The nanobody covers a helix and the neighbouring loops on a NifB/NifX family molybdenum-iron cluster-binding protein from Erysipelotrichaceae. This surface combines exposed hydrophobic side chains with charged groups and accessible loop backbone. All structures and outcomes described here are computed, and none comes from a binding measurement.

Target sequence, possibly one domain of the protein: MRVAVPFENGRIFQHFGKTAAFLIADIEDHEAKHEQLRSTNGSGHGALSALLSEWGVDTVICGGIGQGAVNALSERGIKVVRGVDMDARMALSAFAKGALQDDPDASCHHHEHEGAHDCGSHSCTK

Starting nanobody: QVQLVESGGGVVQAGGSLRLSCAASGSFGSEYIMAWYRQAPGNVRRLVAAINAAGSATNYEDSVRGRFTISRDNAENTVSLQMNSLKPEDTAIYYCNVLYYDPSADGLGDSWGQGTQVTVSS

Modelled complex:
Amino acid sequence: MRVAVPFENGRIFQHFGKTAAFLIADIEDHEAKHEQLRSTNGSGHGALSALLSEWGVDTVICGGIGQGAVNALSERGIKVVRGVDMDARMALSAFAKGALQDDPDASCHHHEHEGAHDCGSHSCTK
Amino acid sequence: QVQLVESGGGVVQAGGSLRLSCAASGSFGSEYIMAWYRQAPGNVRRLVAAINAAGSATNYEDSVRGRFTISRDNAENTVSLQMNSLKPEDTAIYYCNVLYYDPSADGLGDSWGQGTQVTVSS
């Protein structure tokens, strides 16, 4: 299983659609292994799902993420663990151990009562 | 350097309740995940429940969801597991764990307790 995390300065970058680099690891025997950093080369949120798919990513761990991006990832069979704000390597280790929980509300937390359903371009990752 | 001590295990009849506690000592900063794992005889150790430092995010194994509740007490530096509606298949050694990031060392810590036995009789 290959996992990707939006990455900046050691932490999970909280704006998925603006991610400049991903920390990628392979989960083997409940451990994160073969960590590597890969640049998005300025790709926008609409292209990120295709890029992650090309890299063979099975799961994304992220903070905030717009519903349009979640849908695009889902269409490519990529699972999402949302609402995570911590050191990126810690998140990988916690995920490998089964200790992370997806928070579906994190994608639209500050717009929850306003119906951020149309938000592919208005990502909560801004 | 972080030490964890579990307590509260024992023998209980099916349908009963137990409360596990885990007292942590040492320094593990403000960014961590505390968790309970369990291991039945002949099986691998598996997550039961996890909680973040703020107490704002919890994770449960499907088989315990709705029956077990993980909670924290920052003043006592403890994590607890309230186990209700216990079943014989909950019989296991329960282990406390803390996973933490130490920015001064720029590294991870992953500490385990010695375990506490829970036995659920039918």

Numbering is sequential along each chain rather than following an antibody scheme. At the start, binder Ile33, Leu99 and Leu108 gather around target Met90, while binder Glu31, Asp106 and Asp110 form salt bridges with target Arg11, Arg89 and Lys97, respectively. Each trial makes replacements in the template, the highest-ranked design up to that point, and is compared with it.

## Trial 1: G29S + G55S

G29S + G55S scores level with the template, which is kept. Binder positions 29 (CDR1) and 55 (CDR2) make no lasting contact with the target as either glycine or serine, so the added hydroxyls have no evident partner there. A hydrogen bond from the backbone of binder Asn59 to target Gln101 disappears without apparent cost.

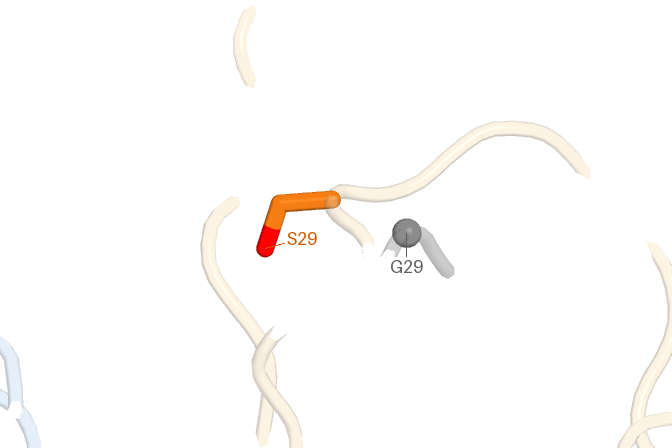
G29S, with no target residue near enough to draw; close-ups show old side chains in gray, new ones in orange and target residues in blue. Only one of the repeated predictions is pictured each time, with dashes for its possible hydrogen bonds; the text follows the consensus of the predictions, so the two can differ.

## Trial 2: L99M + Y101R

With L99M + Y101R in CDR3, predicted binding is about the same, and neither replacement is adopted. Binder Met99 keeps the leucine's contacts with target Met90, Ser93 and Ala94 and also reaches Lys97. Binder Arg101 rests against target Asp87, as the tyrosine did, and adds a salt bridge. However, binder Asn97 loses its hydrogen bond to target Lys97, so gains and losses may cancel.

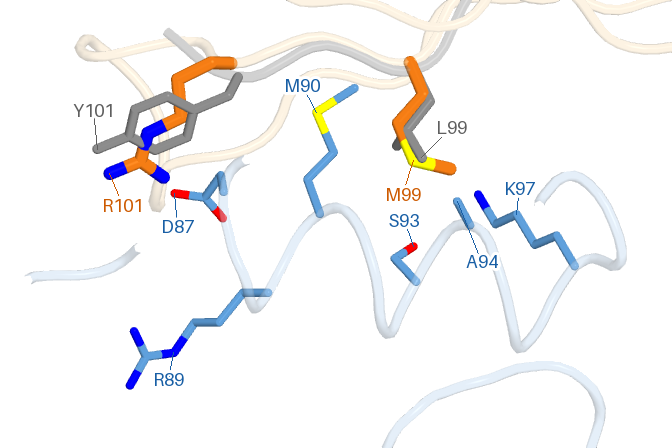
L99M + Y101R beside target Asp87, Met90, Ser93, Ala94 and Lys97.

## Trial 3: I33F + N97T

I33F + N97T scores far below the template and is dropped. No reliable placement of the variant emerges. In the template, CDR1 Ile33 lies against target Met86 and Met90, and CDR3 Asn97 hydrogen-bonds to target Lys97. A rigid phenyl ring may fit poorly against the methionines, or threonine may fall short of the lysine.

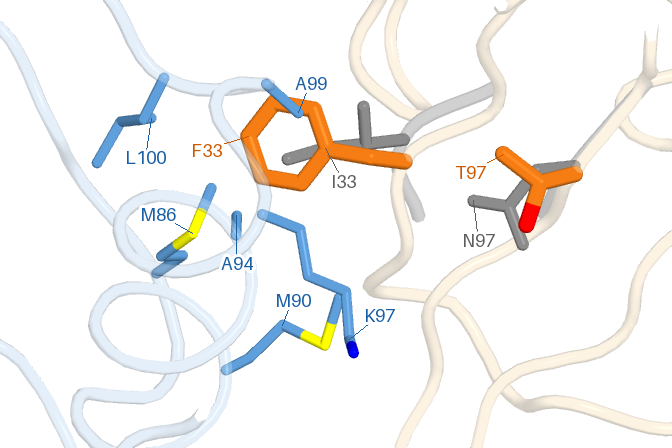
I33F + N97T with target Met86, Met90, Ala94 and Lys97.

## Trial 4: E31G + Y101W

The E31G + Y101W variant is predicted to bind much worse and is not retained. Its position on the target is uncertain. CDR1 Glu31 normally forms a salt bridge with target Arg11, touches Met86 and Met90, and hydrogen-bonds to the Asp87 backbone. Glycine has no side chain for these roles, although the bulkier binder Trp101, replacing a tyrosine that leans on target Asp87, could also contribute.

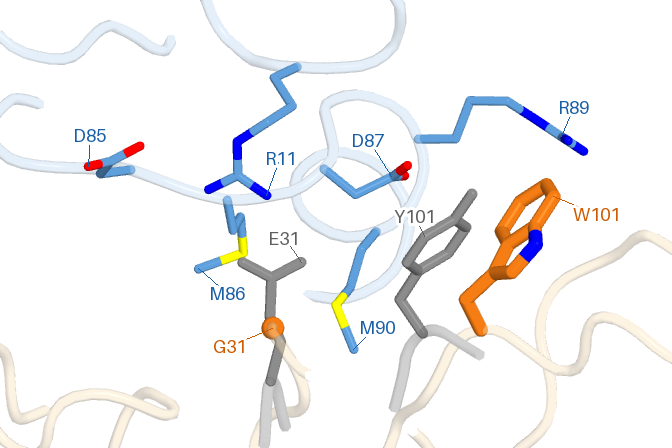
E31G + Y101W near target Arg11, Met86, Asp87 and Met90.

## Trial 5: G29S + Y101I

G29S + Y101I scores above the template and takes its place. Binder Ser29 again stays clear of the target, whereas Ile101 keeps the contact with target Asp87 and adds one with Met90. Binder Asn59 trades its hydrogen bond to the target Gly98 backbone for one to the Ala99 backbone, and loses its bond to Gln101. Hydrophobic contact between isoleucine and methionine is the likelier source of the gain, since G29S brought none in trial 1, but Y101I is not tested alone.

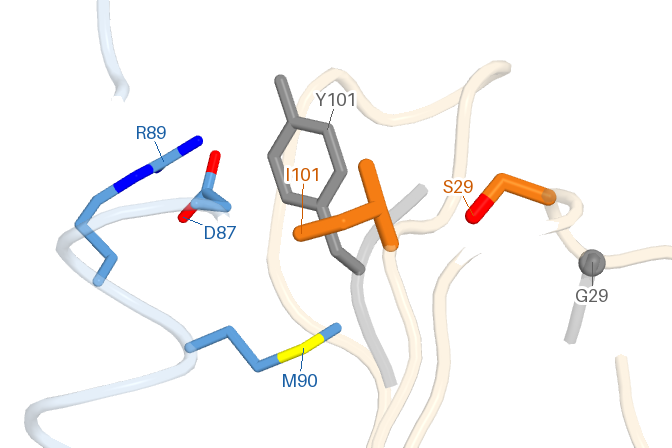
G29S + Y101I with target Asp87, Arg89 and Met90.

## Trial 6: E31A + N59Q

Predicted binding is far worse with E31A + N59Q, so the template stands. The variant cannot be placed with confidence. Alanine at binder position 31 lacks the charge that pairs with target Arg11. In CDR2, Asn59 had bonded to the target Ala99 backbone and touched Gln101, and the longer glutamine may misalign that amide.

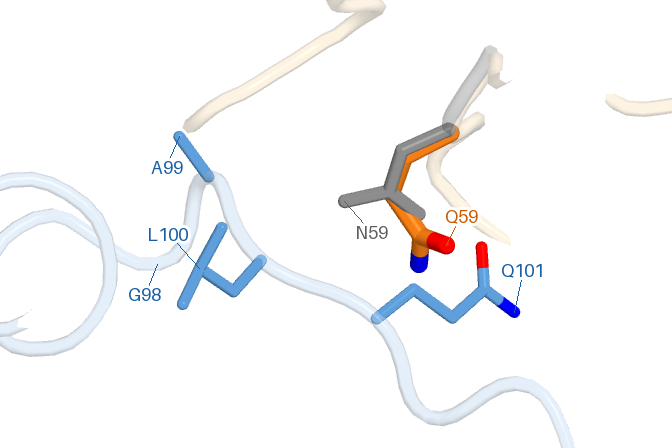
N59Q, with the variant superposed on the template's pose, beside target Gly98, Ala99, Leu100 and Gln101.

## Trial 7: D110R

D110R alone scores far below the template and is discarded. CDR3 Asp110 had formed a salt bridge with target Lys97, and the arginine variant has no dependable binding arrangement. The reversal puts a larger, positive side chain beside the lysine, probably turning attraction into repulsion.

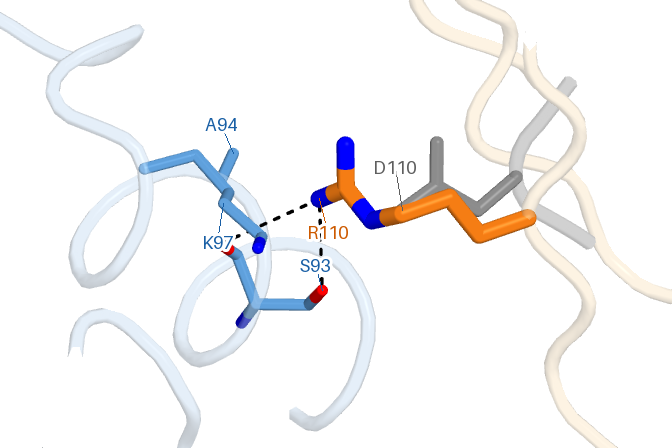
D110R next to target Ser93, Ala94 and Lys97.

## Trial 8: Y32N + A57V

Y32N + A57V is predicted to bind better and becomes the template. CDR1 position 32 only grazes target Met90 as either tyrosine or asparagine, and CDR2 position 57 has no persistent target contact as alanine or valine. Binder Leu108 gains a contact with target Arg89, but the contacts at the replaced positions do not explain the improvement.

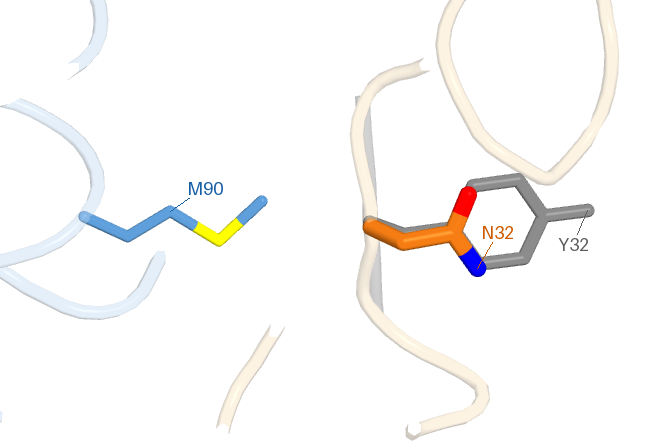
Y32N beside target Met90.

## Trial 9: N32A + I33R

The CDR1 pair N32A + I33R scores far below the template and is set aside. The modelled complex is unreliable. Binder Asn32 had only brushed target Met90, while Ile33 had rested against both Met86 and Met90. Placing a charged guanidinium group on this hydrophobic patch is the more plausible problem, though the alanine is not ruled out.

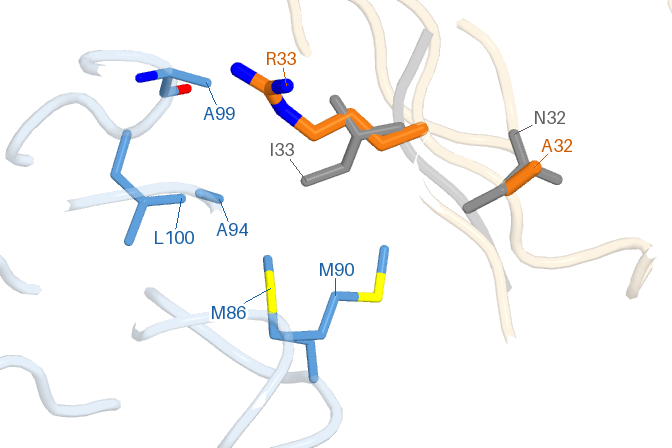
N32A + I33R, superposed on the template's pose, with target Met86, Met90 and Ala94.

## Trial 10: E31Q + D106G

E31Q + D106G is predicted to bind much worse, leaving the template unchanged. Binder Gln31 still touches target Met86 and Met90 and bonds to the Asp87 backbone, but the salt bridge with Arg11 becomes a neutral hydrogen bond. In CDR3, Gly106 preserves the aspartate's backbone hydrogen bond to target Arg89. In the framework, Ala50 gains contact with target Ala99 and Leu47 leaves target Gly98. Because much of the interface survives, the loss of negative charge near the target's arginines is a likely cause, though glycine may also loosen the loop.

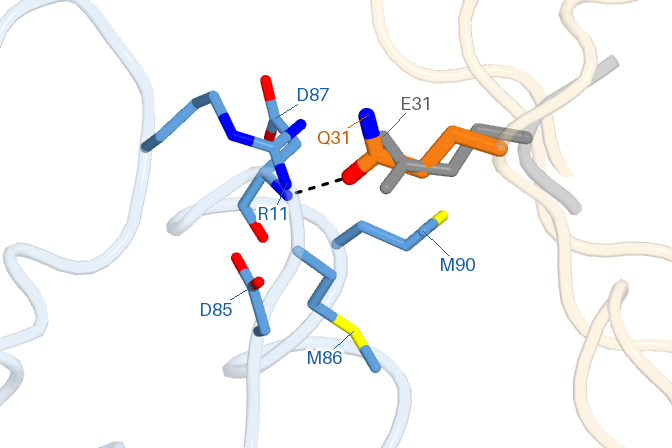
E31Q with target Arg11, Met86, Asp87 and Met90.

## Trial 11: N97Q + L99F

With N97Q + L99F, the design scores far below the template and goes no further. It finds no well-defined position on the target. Binder Asn97 had hydrogen-bonded to target Lys97, and binder Leu99 had covered Met90, Ser93 and Ala94. Both replacements add bulk against the helix. Since flexible methionine was tolerated at position 99 in trial 2, the rigid ring may be harder to accommodate.

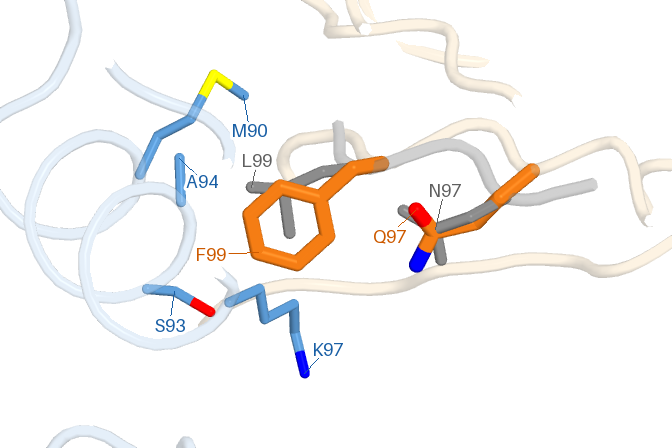
N97Q + L99F against target Met90, Ser93, Ala94 and Lys97.

## Trial 12: Y100R

Y100R is predicted to bind far better and is carried forward as the template. CDR3 Tyr100 had no stable target contact, and the arginine only skims target Met90, but the whole binder shifts. Binder Ile33 leaves target Met86 and now spans Met90, Ser93, Ala94 and Lys97. Binder Glu31 loses contact with target Met90, and framework Tyr37 no longer lies against target Lys97, though it hydrogen-bonds to it. The benefit appears indirect, arising from a new seating on the helix, and the contacts do not show why arginine prompts it.

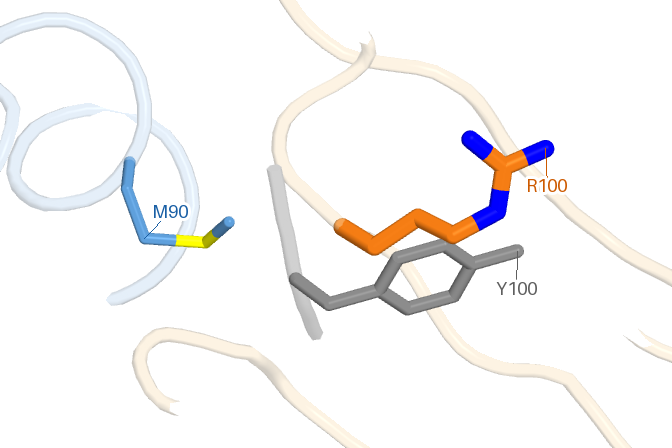
Y100R near target Met90.

## Trial 13: I33L + T58S

I33L + T58S scores far below the template and is not adopted. The binder moves, and Leu33 only brushes target Met90, Ala94 and Ala99, where isoleucine had fitted closely along the helix. CDR2 Thr58 had grazed target Gly98, whereas Ser58 hydrogen-bonds to the backbones of Ala99 and Gln101. Binder Glu31 regains target Met90 and Tyr37 touches target Lys97 but loses its hydrogen bond, while Leu47 trades target His30 and Lys97 for Gly98. The new contacts do not compensate, suggesting that isoleucine's shape matters as well as its hydrophobicity.

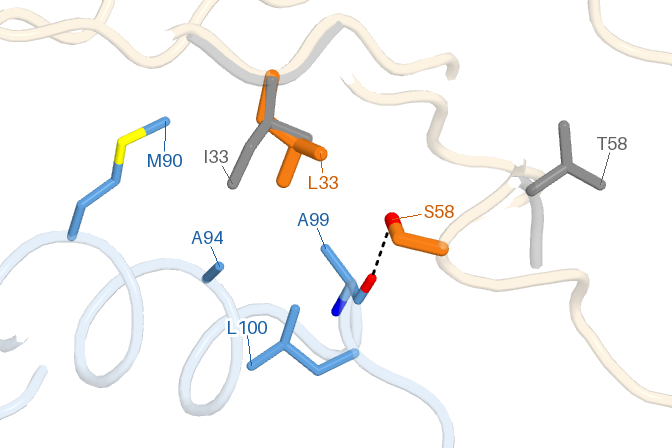
I33L + T58S, with the template superposed on the variant's pose, near target Met90, Ala94, Ala99 and Leu100.

## Trial 14: E31F + R100G

For E31F + R100G, predicted binding is much worse, and the template is retained. Binder Phe31 contacts target Met86 and Met90 but gives up the Arg11 salt bridge and the bond to the Asp87 backbone. Binder Gly100, like the arginine, hardly meets target Met90. Binder Ile33 slips from target Met90 and Ser93 toward Ala99, and Val57 loses target Leu100. Hydrogen bonds from binder Ser56 to target Gln101 and from binder Asn97 to target Lys97 appear without rescuing the design. Either the lost charge pair or the disturbed seating could be responsible.

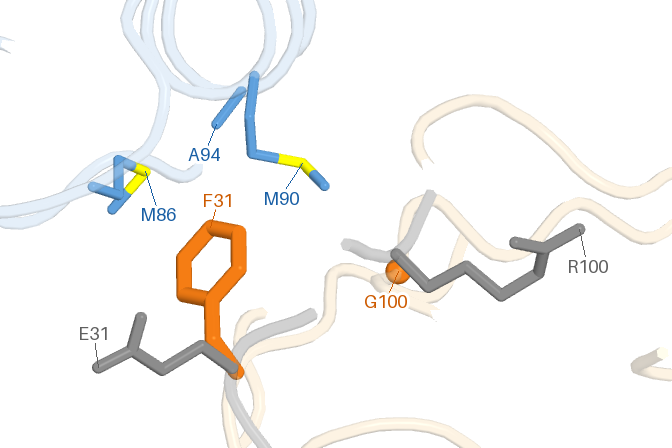
E31F + R100G, with the template superposed on the variant's pose, beside target Met86, Met90 and Ala94.

## Trial 15: E31Q + N32V

E31Q + N32V scores far below the template and is also left behind. Binder Gln31 makes only glancing contact with target Asp87 and Met90, losing the glutamate's interactions with Arg11, Met86 and the Asp87 backbone. Binder Val32 remains as marginal to target Met90 as the asparagine was, and Ile33 loses target Lys97. Together with trial 10, this suggests that a neutral amide of similar size cannot stand in for the carboxylate.

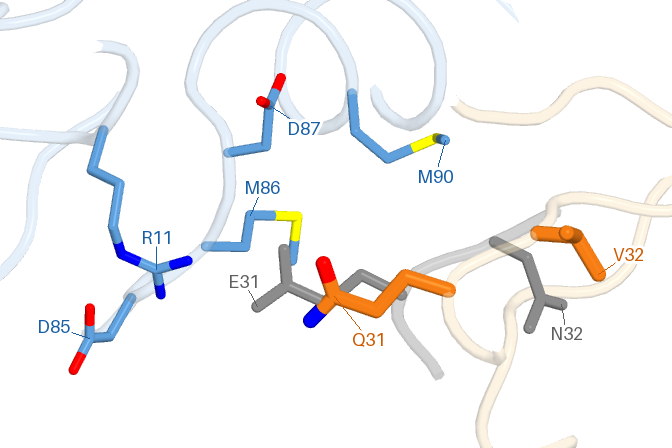
E31Q + N32V with target Arg11, Met86, Asp87 and Met90.

## Trial 16: I101E + L108V

The CDR3 pair I101E + L108V is predicted to bind far worse and is not kept. No trustworthy arrangement of the complex results. Binder Ile101 had rested against target Asp87, which would be expected to repel a glutamate. Binder Leu108 had covered target Arg89 and Met90, which the shorter valine may not reach.

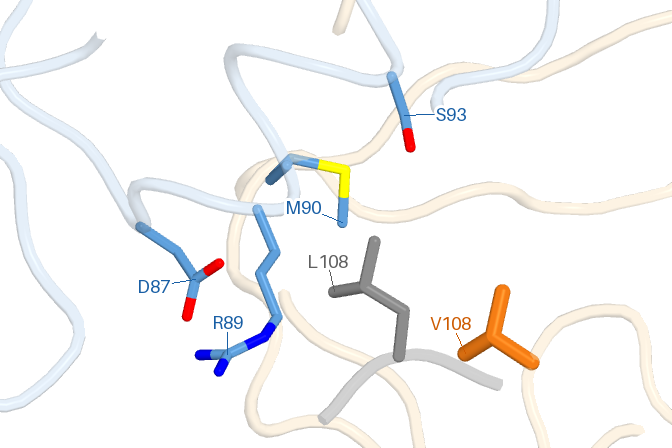
L108V, superposed on the template's pose, near target Asp87, Arg89, Met90 and Ser93.

## The final design

The best design overall comes from trial 12 and carries G29S + Y32N + A57V + Y100R + Y101I. It is predicted to bind far better than the starting nanobody, and its interface is modelled with confidence.

Final nanobody: QVQLVESGGGVVQAGGSLRLSCAASGSFSSENIMAWYRQAPGNVRRLVAAINAAGSVTNYEDSVRGRFTISRDNAENTVSLQMNSLKPEDTAIYYCNVLRIDPSADGLGDSWGQGTQVTVSS

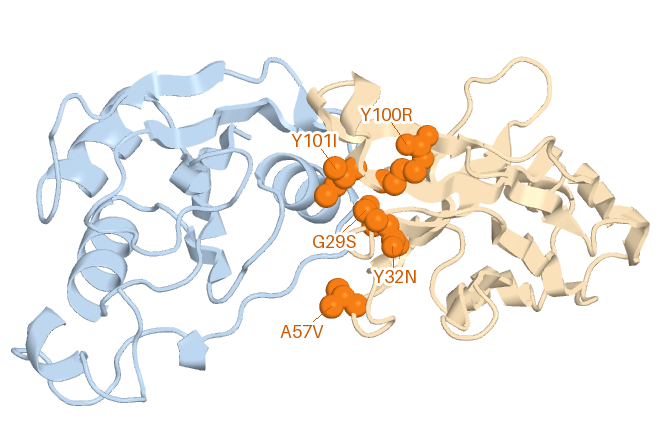
The final complex, with the target in pale blue, the binder in pale orange and side chains that differ from the start as orange spheres.

## What the target favors

The predictions favor aliphatic side chains over the helix around target Met90. Binder Ile33 spans Met90 to Lys97, Leu99 and Leu108 also meet Met90, and Ile101 rests against Asp87. Variants with phenylalanine, arginine or even leucine at position 33 all score far lower. Arginine is favored at binder position 100, apparently for its effect on seating.

At one edge, the predictions favor binder Glu31 opposite target Arg11. Every variant lacking it scores far lower, although each carries a second replacement. At the other edge, binder Tyr37 and Asn59 hydrogen-bond to the side chain and backbone of target Lys97, respectively. Binder Leu47 meets target His30 and Lys97, and Val57 covers the target loop from Ala99 to Gln101.

The clearest single change to avoid is arginine at binder position 110, facing target Lys97 in the template where it is tried. Paired replacements also argue, less firmly, against an acid facing target Asp87, extra bulk at binder positions 97 and 99, and a shorter side chain at 108.